# Fitting a minibinder to a tRNA methyltransferase

How do you cover a patch of greasy side chains that has charges scattered through it? On this site, from an actinomycete protein annotated as a tRNA (guanine(37)-N(1))-methyltransferase, valines and leucines lie beside arginines and carboxylates. A binder has to bury the first kind without stranding the second.

Target sequence: MELTEVRPEDCPELLVLQRCCWVQEAVLNDTLDIPALHETLEDVRDWAKTWSVWVLRQDHRLVGAVRARLEGDRWELGRLMVAPDLAGRGLGRRLLEHAEAHAPAEARRFALFTGARSTRNITLYQRAGYRLTDAPAAGGHISGAVYLEKEVTQRY

The starting design, an 84-residue minibinder: SSSFEAAYEFMDELQALFIKLMRRRRRRRDDDGDRDDLRRLRDALESAEKRAARVLSNPDARTYVRTFLLSMRRYAESVARLRR

Computed backbone of the complex, before any changes:
Amino acid sequence: MELTEVRPEDCPELLVLQRCCWVQEAVLNDTLDIPALHETLEDVRDWAKTWSVWVLRQDHRLVGAVRARLEGDRWELGRLMVAPDLAGRGLGRRLLEHAEAHAPAEARRFALFTGARSTRNITLYQRAGYRLTDAPAAGGHISGAVYLEKEVTQRY
Amino acid sequence: SSSFEAAYEFMDELQALFIKLMRRRRRRRDDDGDRDDLRRLRDALESAEKRAARVLSNPDARTYVRTFLLSMRRYAESVARLRR
Repeated sequence: MELTEVRPEDCPELLVLQRCCWVQEAVLNDTLDIPALHETLEDVRDWAKTWSVWVLRQDHRLVGAVRARLEGDRWELGRLMVAPDLAGRGLGRRLLEHAEAHAPAEARRFALFTGARSTRNITLYQRAGYRLTDAPAAGGHISGAVYLEKEVTQRY
Repeated sequence: SSSFEAAYEFMDELQALFIKLMRRRRRRRDDDGDRDDLRRLRDALESAEKRAARVLSNPDARTYVRTFLLSMRRYAESVARLRR
């Protein structure tokens, strides 16, 4: 499987993957009020230009993605997705680690959110060293979400 | 338009139908009406799967649509279990 930066031509396929992943989140959290389900192709093209975005391919199919951007001293991760037919193979952890490794020097914290009933995602993040936190004061509050953070650790 | 544009447009159509049916279910108190709506959703999803197989030539696009339909069927079944 190959992990690369997103290209503009990937955006239609990326939106298709996003629909597949976030309908499952809607099922799990019993809500259709999820921005990722309602984003348009133009929305995806827009954030693909302004966020750092990495995609994972198996042969020619997009099977995973993650995005990140710097917000103050926080490296905000989001849109972490794995093709549902490939769940449970460690691909989510691989994407998470890749995005963390690309944090700019200014980042002091990794930050993300997930649905409160998305126990598999919460377990993944907690095993990666994240802890539950309050919603960010300056950011938008997302109903039905929990927020997690991890300090960027510098050794030596 | 590309096969992936056709795929997400197809998914959006199904999502809109799904939202409409789920909103009606929340307003109803009749278990017979709930079973009828769930049957109609399952029939629509099966019909959509057959349409997708005919119109989407790209195998990856077909895989995405099939995966999406499976998730919607699981949700419908989950809702049915909550009524028992």

All structures and binding outcomes here are computed, not measured. Each trial modifies the parent, meaning the best design so far. Substitutions are always in the binder, which meets the target through helices 1 and 3.

## The rim near target Gln24 and Leu32

The first trial is Arg74His, in helix 3, where the arginine only grazes the target's Gln24. The variant is predicted to associate about as readily as the parent, which stays. Histidine finds no lasting contact, so there was probably little to lose.

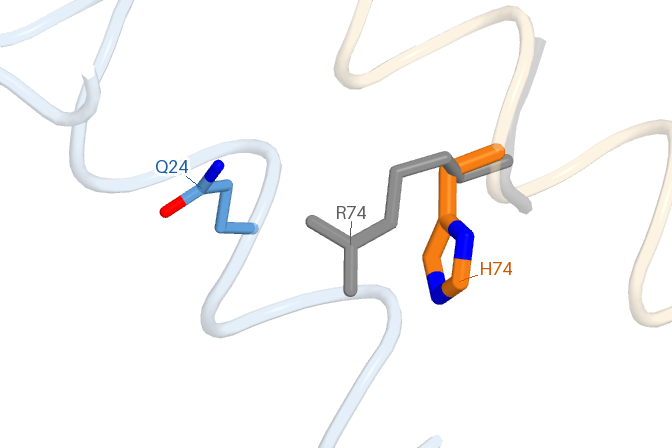
Arg74His near target Gln24, with the old side chain gray, the new one orange and target residues blue. Only one of the repeated predictions is pictured each time, with dashes for its possible hydrogen bonds; only those that persist from model to model count as bonds in the text.

Ile19Leu alters a helix 1 residue resting on the target's Leu32. The predicted outcome is no real change in binding. Leucine, an isomer of isoleucine, makes the same nonpolar contact.

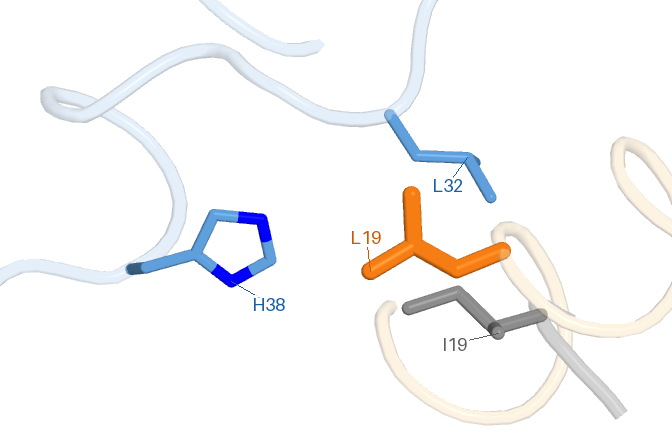
Ile19Leu with target Leu32 and His38.

Ile19Ser puts a small polar group in place of that same isoleucine. The modelled interface is plausibly as stable as before. Serine hardly reaches target Leu32, suggesting that this contact contributes little. Ile19 stays.

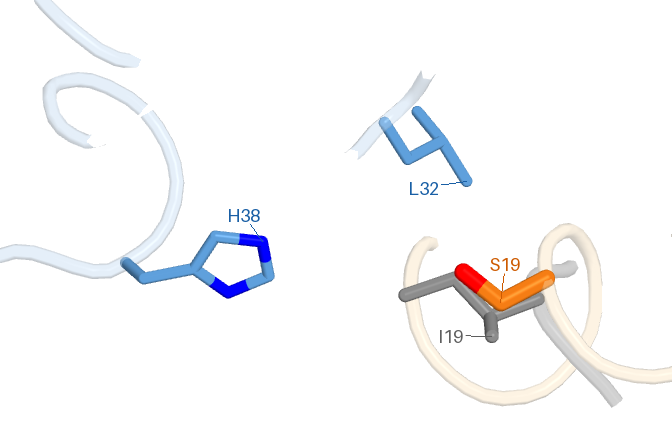
Ile19Ser with target Leu32 and His38.

## Along the target helix, from Pro12 to Val23

Phe68Glu replaces a helix 3 ring lying across the target's Arg19, Cys20 and Val23. This variant is predicted to associate far less readily and is dropped. Glutamate keeps only Val23, and helix 1 loses contacts with target Pro12, Arg19 and Leu37. Even with an arginine nearby, a carboxylate is probably costly to bury here and cannot replace the ring's broad surface.

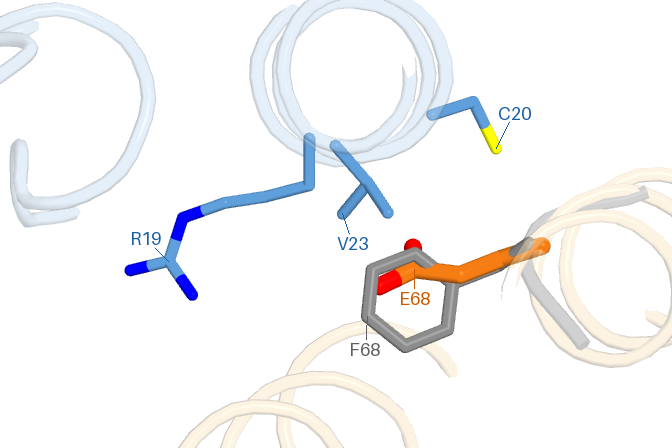
Phe68Glu with target Arg19, Cys20 and Val23.

Next comes Glu5Ala/Asp12Tyr/Thr63Ser. On the target, Glu5 brushes Pro12 and Leu41, Asp12 forms a salt bridge with Arg19, and Thr63 leans on Arg61. The outcome is a large predicted loss of binding, and the set is discarded. The model cannot place this binder reliably, so there are no new contacts to read. Losing the salt bridge is a reasonable suspect, but the three effects cannot be separated.

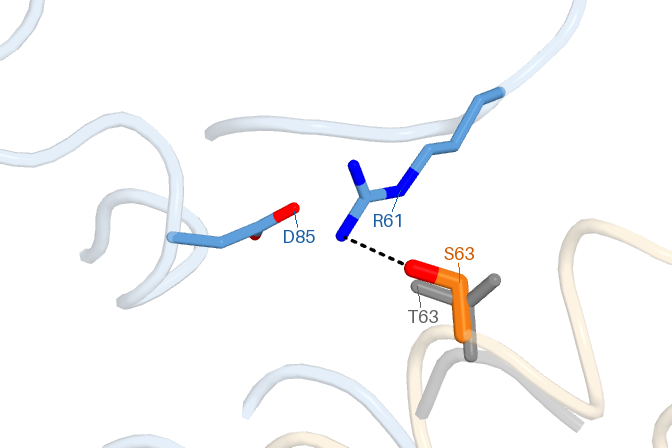
Thr63Ser with target Arg61 and Asp85.

Phe4Tyr adds a hydroxyl to a helix 1 ring that sits against the target's Pro12 and Glu13. The computed interface looks about as stable as the parent's. Tyrosine also reaches Val16 and hydrogen bonds to Glu13, a bond that may merely replace one to water. Phe4 remains.

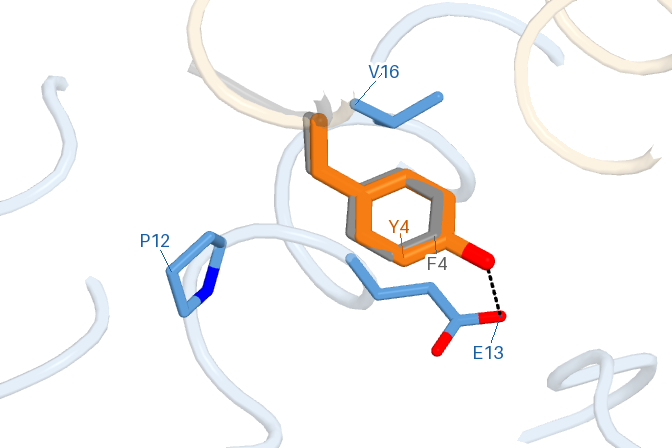
Phe4Tyr with target Pro12, Glu13 and Val16.

Met11Gln changes a helix 1 side chain nestled against the target's Val16 and Arg19. The variant is predicted to associate more readily and becomes the parent. Glutamine keeps both contacts and adds a hydrogen bond to the backbone of Val16. Elsewhere, binder Tyr8 gains a backbone hydrogen bond with target Arg19, and binder Met22 meets target Thr31. The amide probably helps by adding a polar anchor while preserving methionine's reach.

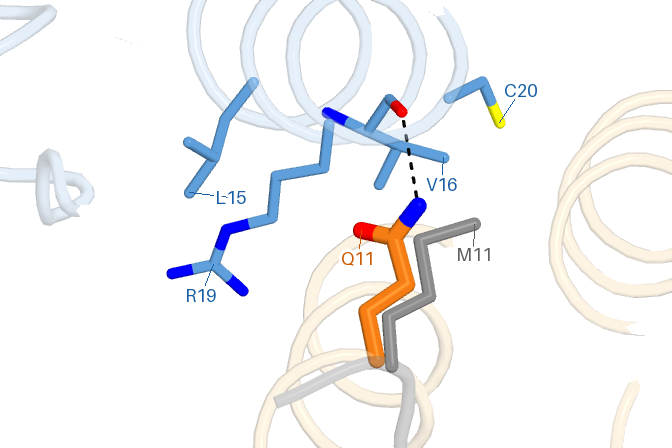
Met11Gln with target Leu15, Val16, Arg19 and Cys20.

## Where helix 3 and helix 1 meet the target

Thr67Ile acts on helix 3, where threonine touches Pro84 in a target loop. The predicted outcome is a gain in binding, and the substitution is carried forward. Isoleucine contacts target Cys20 and Asp85 as well as Pro84. Branched like threonine but larger and nonpolar, it probably fills the space between the target's helix and loop more completely.

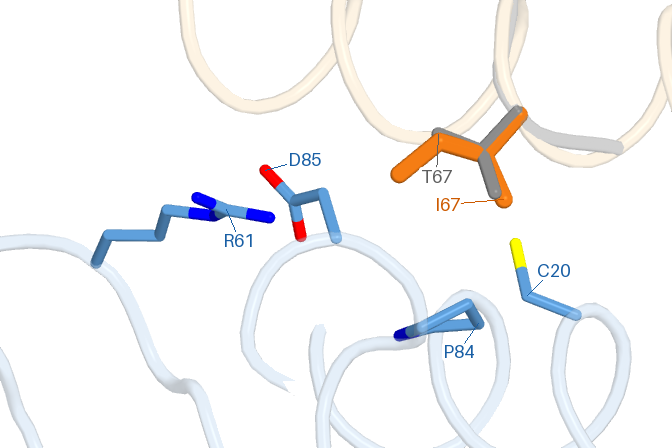
Thr67Ile with target Cys20, Arg61, Pro84 and Asp85.

Tyr8Leu/Asp34Leu/Ser71Thr spans three helices. Tyr8 covers the target's Pro12, Leu15, Val16 and Leu41. Asp34, in helix 2, has no lasting target contact, and Ser71 hydrogen bonds to target Gln24. The modelled interface is plausibly more stable, so all three join the parent.

Leu8 keeps tyrosine's contacts and also packs against target Arg19, while Leu34 remains out of contact. Thr71 retains the hydrogen bond and adds packing against target Val23 and Gln24, as its extra methyl group might allow. Binder Glu5 gains a salt bridge with target Arg45, though a few other contacts disappear. No single substitution can take the credit.

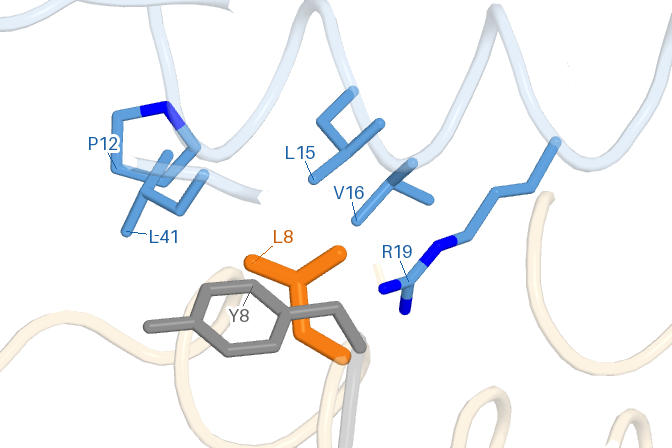
Tyr8Leu with target Pro12, Leu15, Val16, Arg19 and Leu41.

## Helix 1, from target Pro12 to the Asp30 loop

In Phe4Trp/Gln15Leu/Met22Lys, the original ring touches target Pro12, Glu13 and Val16. Gln15 hydrogen bonds to the backbone of target Leu37, and Met22 lies along target Asp30, Thr31 and Leu32. The variant is predicted to associate about as readily as the parent and is not kept. Trp4 has the same partners, Leu15 keeps its packing but loses the hydrogen bond, and Lys22 adds a salt bridge with Asp30. Binder Arg26 also pairs with Asp30, while the Glu5 salt bridge disappears. Gains and losses may cancel.

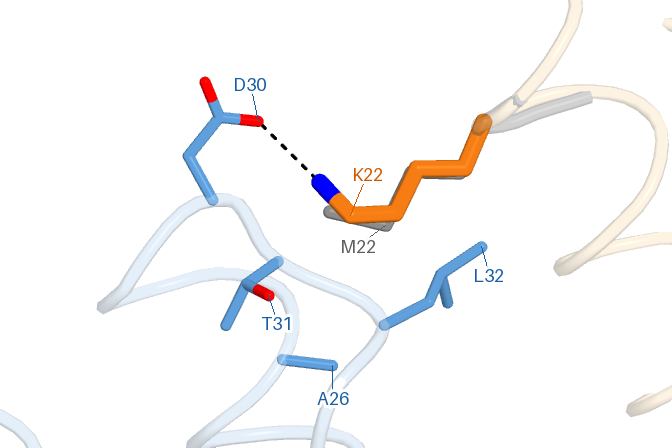
Met22Lys with target Ala26, Asp30, Thr31 and Leu32.

Leu8His replaces the leucine contacting target Pro12, Leu15, Val16, Arg19 and Leu41. The computed outcome is essentially unchanged binding, and leucine stays. Histidine touches only Leu15, but binder Glu5 and Ala7 pick up target Leu41 and Val16, perhaps compensating.

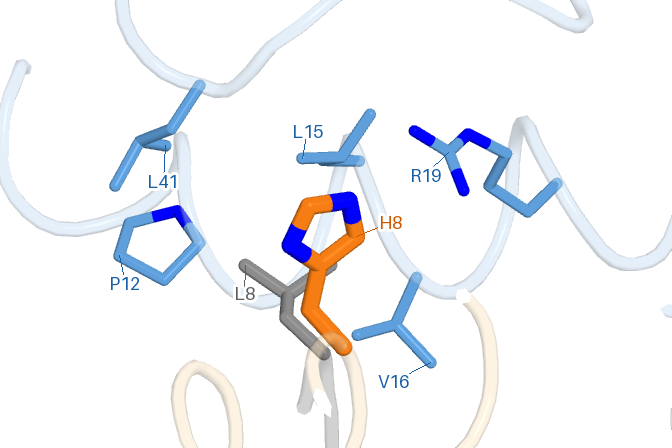
Leu8His with target Pro12, Leu15, Val16, Arg19 and Leu41.

Arg26Lys swaps a side chain that now just skims the target's Asp30, Thr31 and Leu32. The predicted interface is about as stable as before, so Arg26 remains. Lysine forms a salt bridge with Asp30 and a hydrogen bond to its backbone. At the edge of the site, competition from water probably makes these worth little.

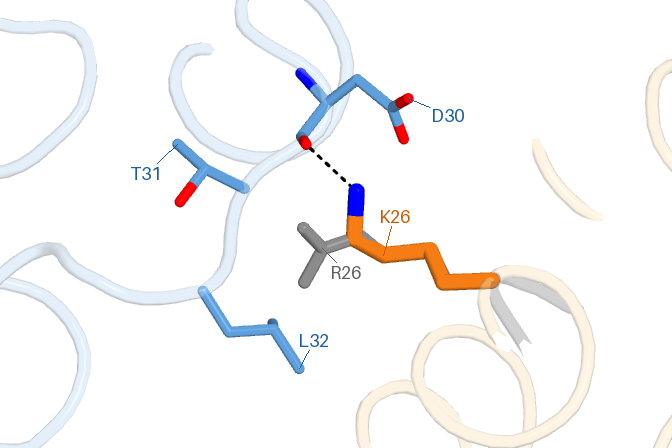
Arg26Lys with target Asp30, Thr31 and Leu32.

Ser2Trp/Met22Leu/Met72Tyr changes Met22, on that same target loop, and two residues in marginal contact: Ser2 near target Pro12 and Met72 near target Val23. The variant is predicted to associate far less readily and is set aside. Trp2 finds no steady partner, Leu22 keeps only Leu32, and Tyr72 rests on Val23. Reduced coverage of the loop or crowding by tyrosine could contribute, but neither is isolated.

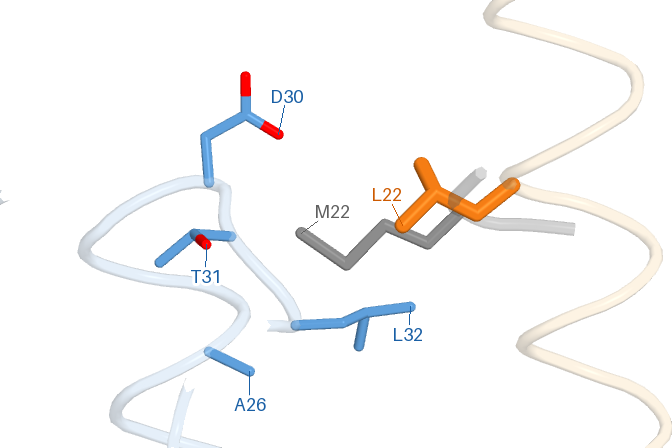
Met22Leu with target Ala26, Asp30, Thr31 and Leu32.

Leu8Gly removes the side chain spanning the target's Pro12, Leu15, Val16, Arg19 and Leu41. The predicted outcome is no real change in binding. Only the backbone hydrogen bond with Arg19 survives at this position, while binder Ala7 meets target Val16. Leucine's packing appears dispensable.

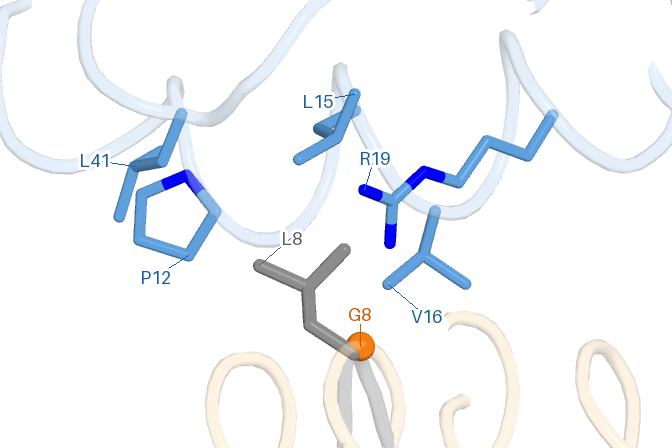
Leu8Gly with target Pro12, Leu15, Val16, Arg19 and Leu41.

Leu8Ala trims the same leucine to a methyl group. The modelled interface is plausibly as stable as the parent's, and Leu8 stays. The backbone bond persists, and binder Glu5 and Ala7 again reach target Leu41 and Val16. With histidine, glycine and alanine all tolerated, leucine's packing is an unlikely explanation for the earlier three-substitution gain.

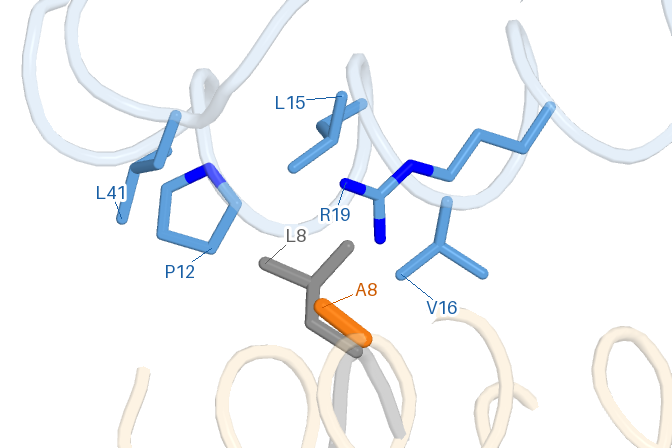
Leu8Ala with target Pro12, Leu15, Val16, Arg19 and Leu41.

## The patch between target Leu17 and Arg61

Tyr64Trp enlarges a helix 3 ring that contacts the target's Val16, Leu17, Cys20, Arg61 and Ala83, and hydrogen bonds to Arg61 and the Leu62 backbone. The variant is predicted to associate about as readily as the parent and is not adopted. Tryptophan preserves the packing and trades those bonds for one to target Glu13. Either ring seems able to cover this patch.

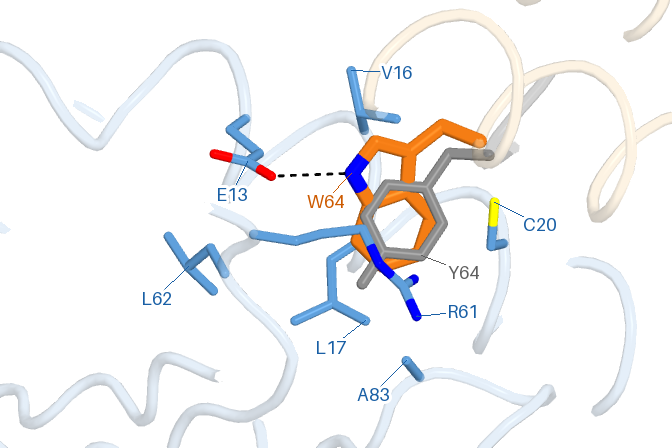
Tyr64Trp with target Glu13, Val16, Leu17, Cys20, Arg61, Leu62 and Ala83.

## What this target wants

The best design carries Tyr8Leu/Met11Gln/Asp34Leu/Thr67Ile/Ser71Thr. It has a confidently modelled interface and is predicted to bind far better than the start.

Final sequence: SSSFEAALEFQDELQALFIKLMRRRRRRRDDDGLRDDLRRLRDALESAEKRAARVLSNPDARTYVRIFLLTMRRYAESVARLRR

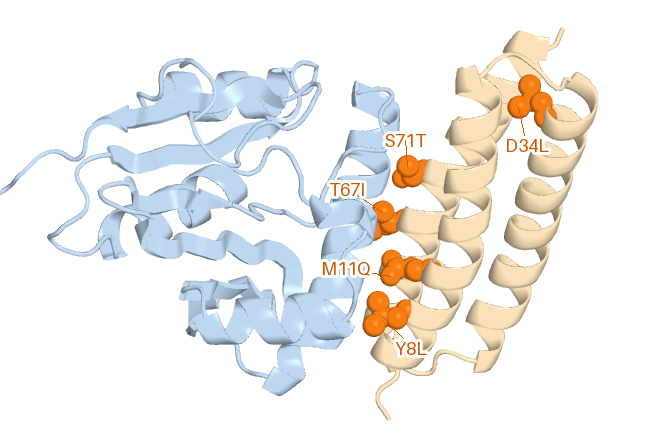
The final complex, with the target pale blue, the binder pale orange and side chains that differ from the start as orange spheres.

The predictions favor nonpolar packing from helix 3 around the target's Cys20: phenylalanine at binder position 68, isoleucine at 67 and an aromatic ring at 64. On helix 1, they favor glutamine at 11, which both packs and bonds to the target's backbone. Threonine at 71, Asp12 and a long, unbranched side chain at 22 are sensible to retain, though their evidence comes only from combined substitutions.

Binder positions 4, 8, 19, 26 and 74 tolerate the replacements tried, and extra polar bonds at the rim bring no predicted gain. The clearest thing to avoid is a carboxylate in place of the ring at 68, which covers the target's Arg19, Cys20 and Val23.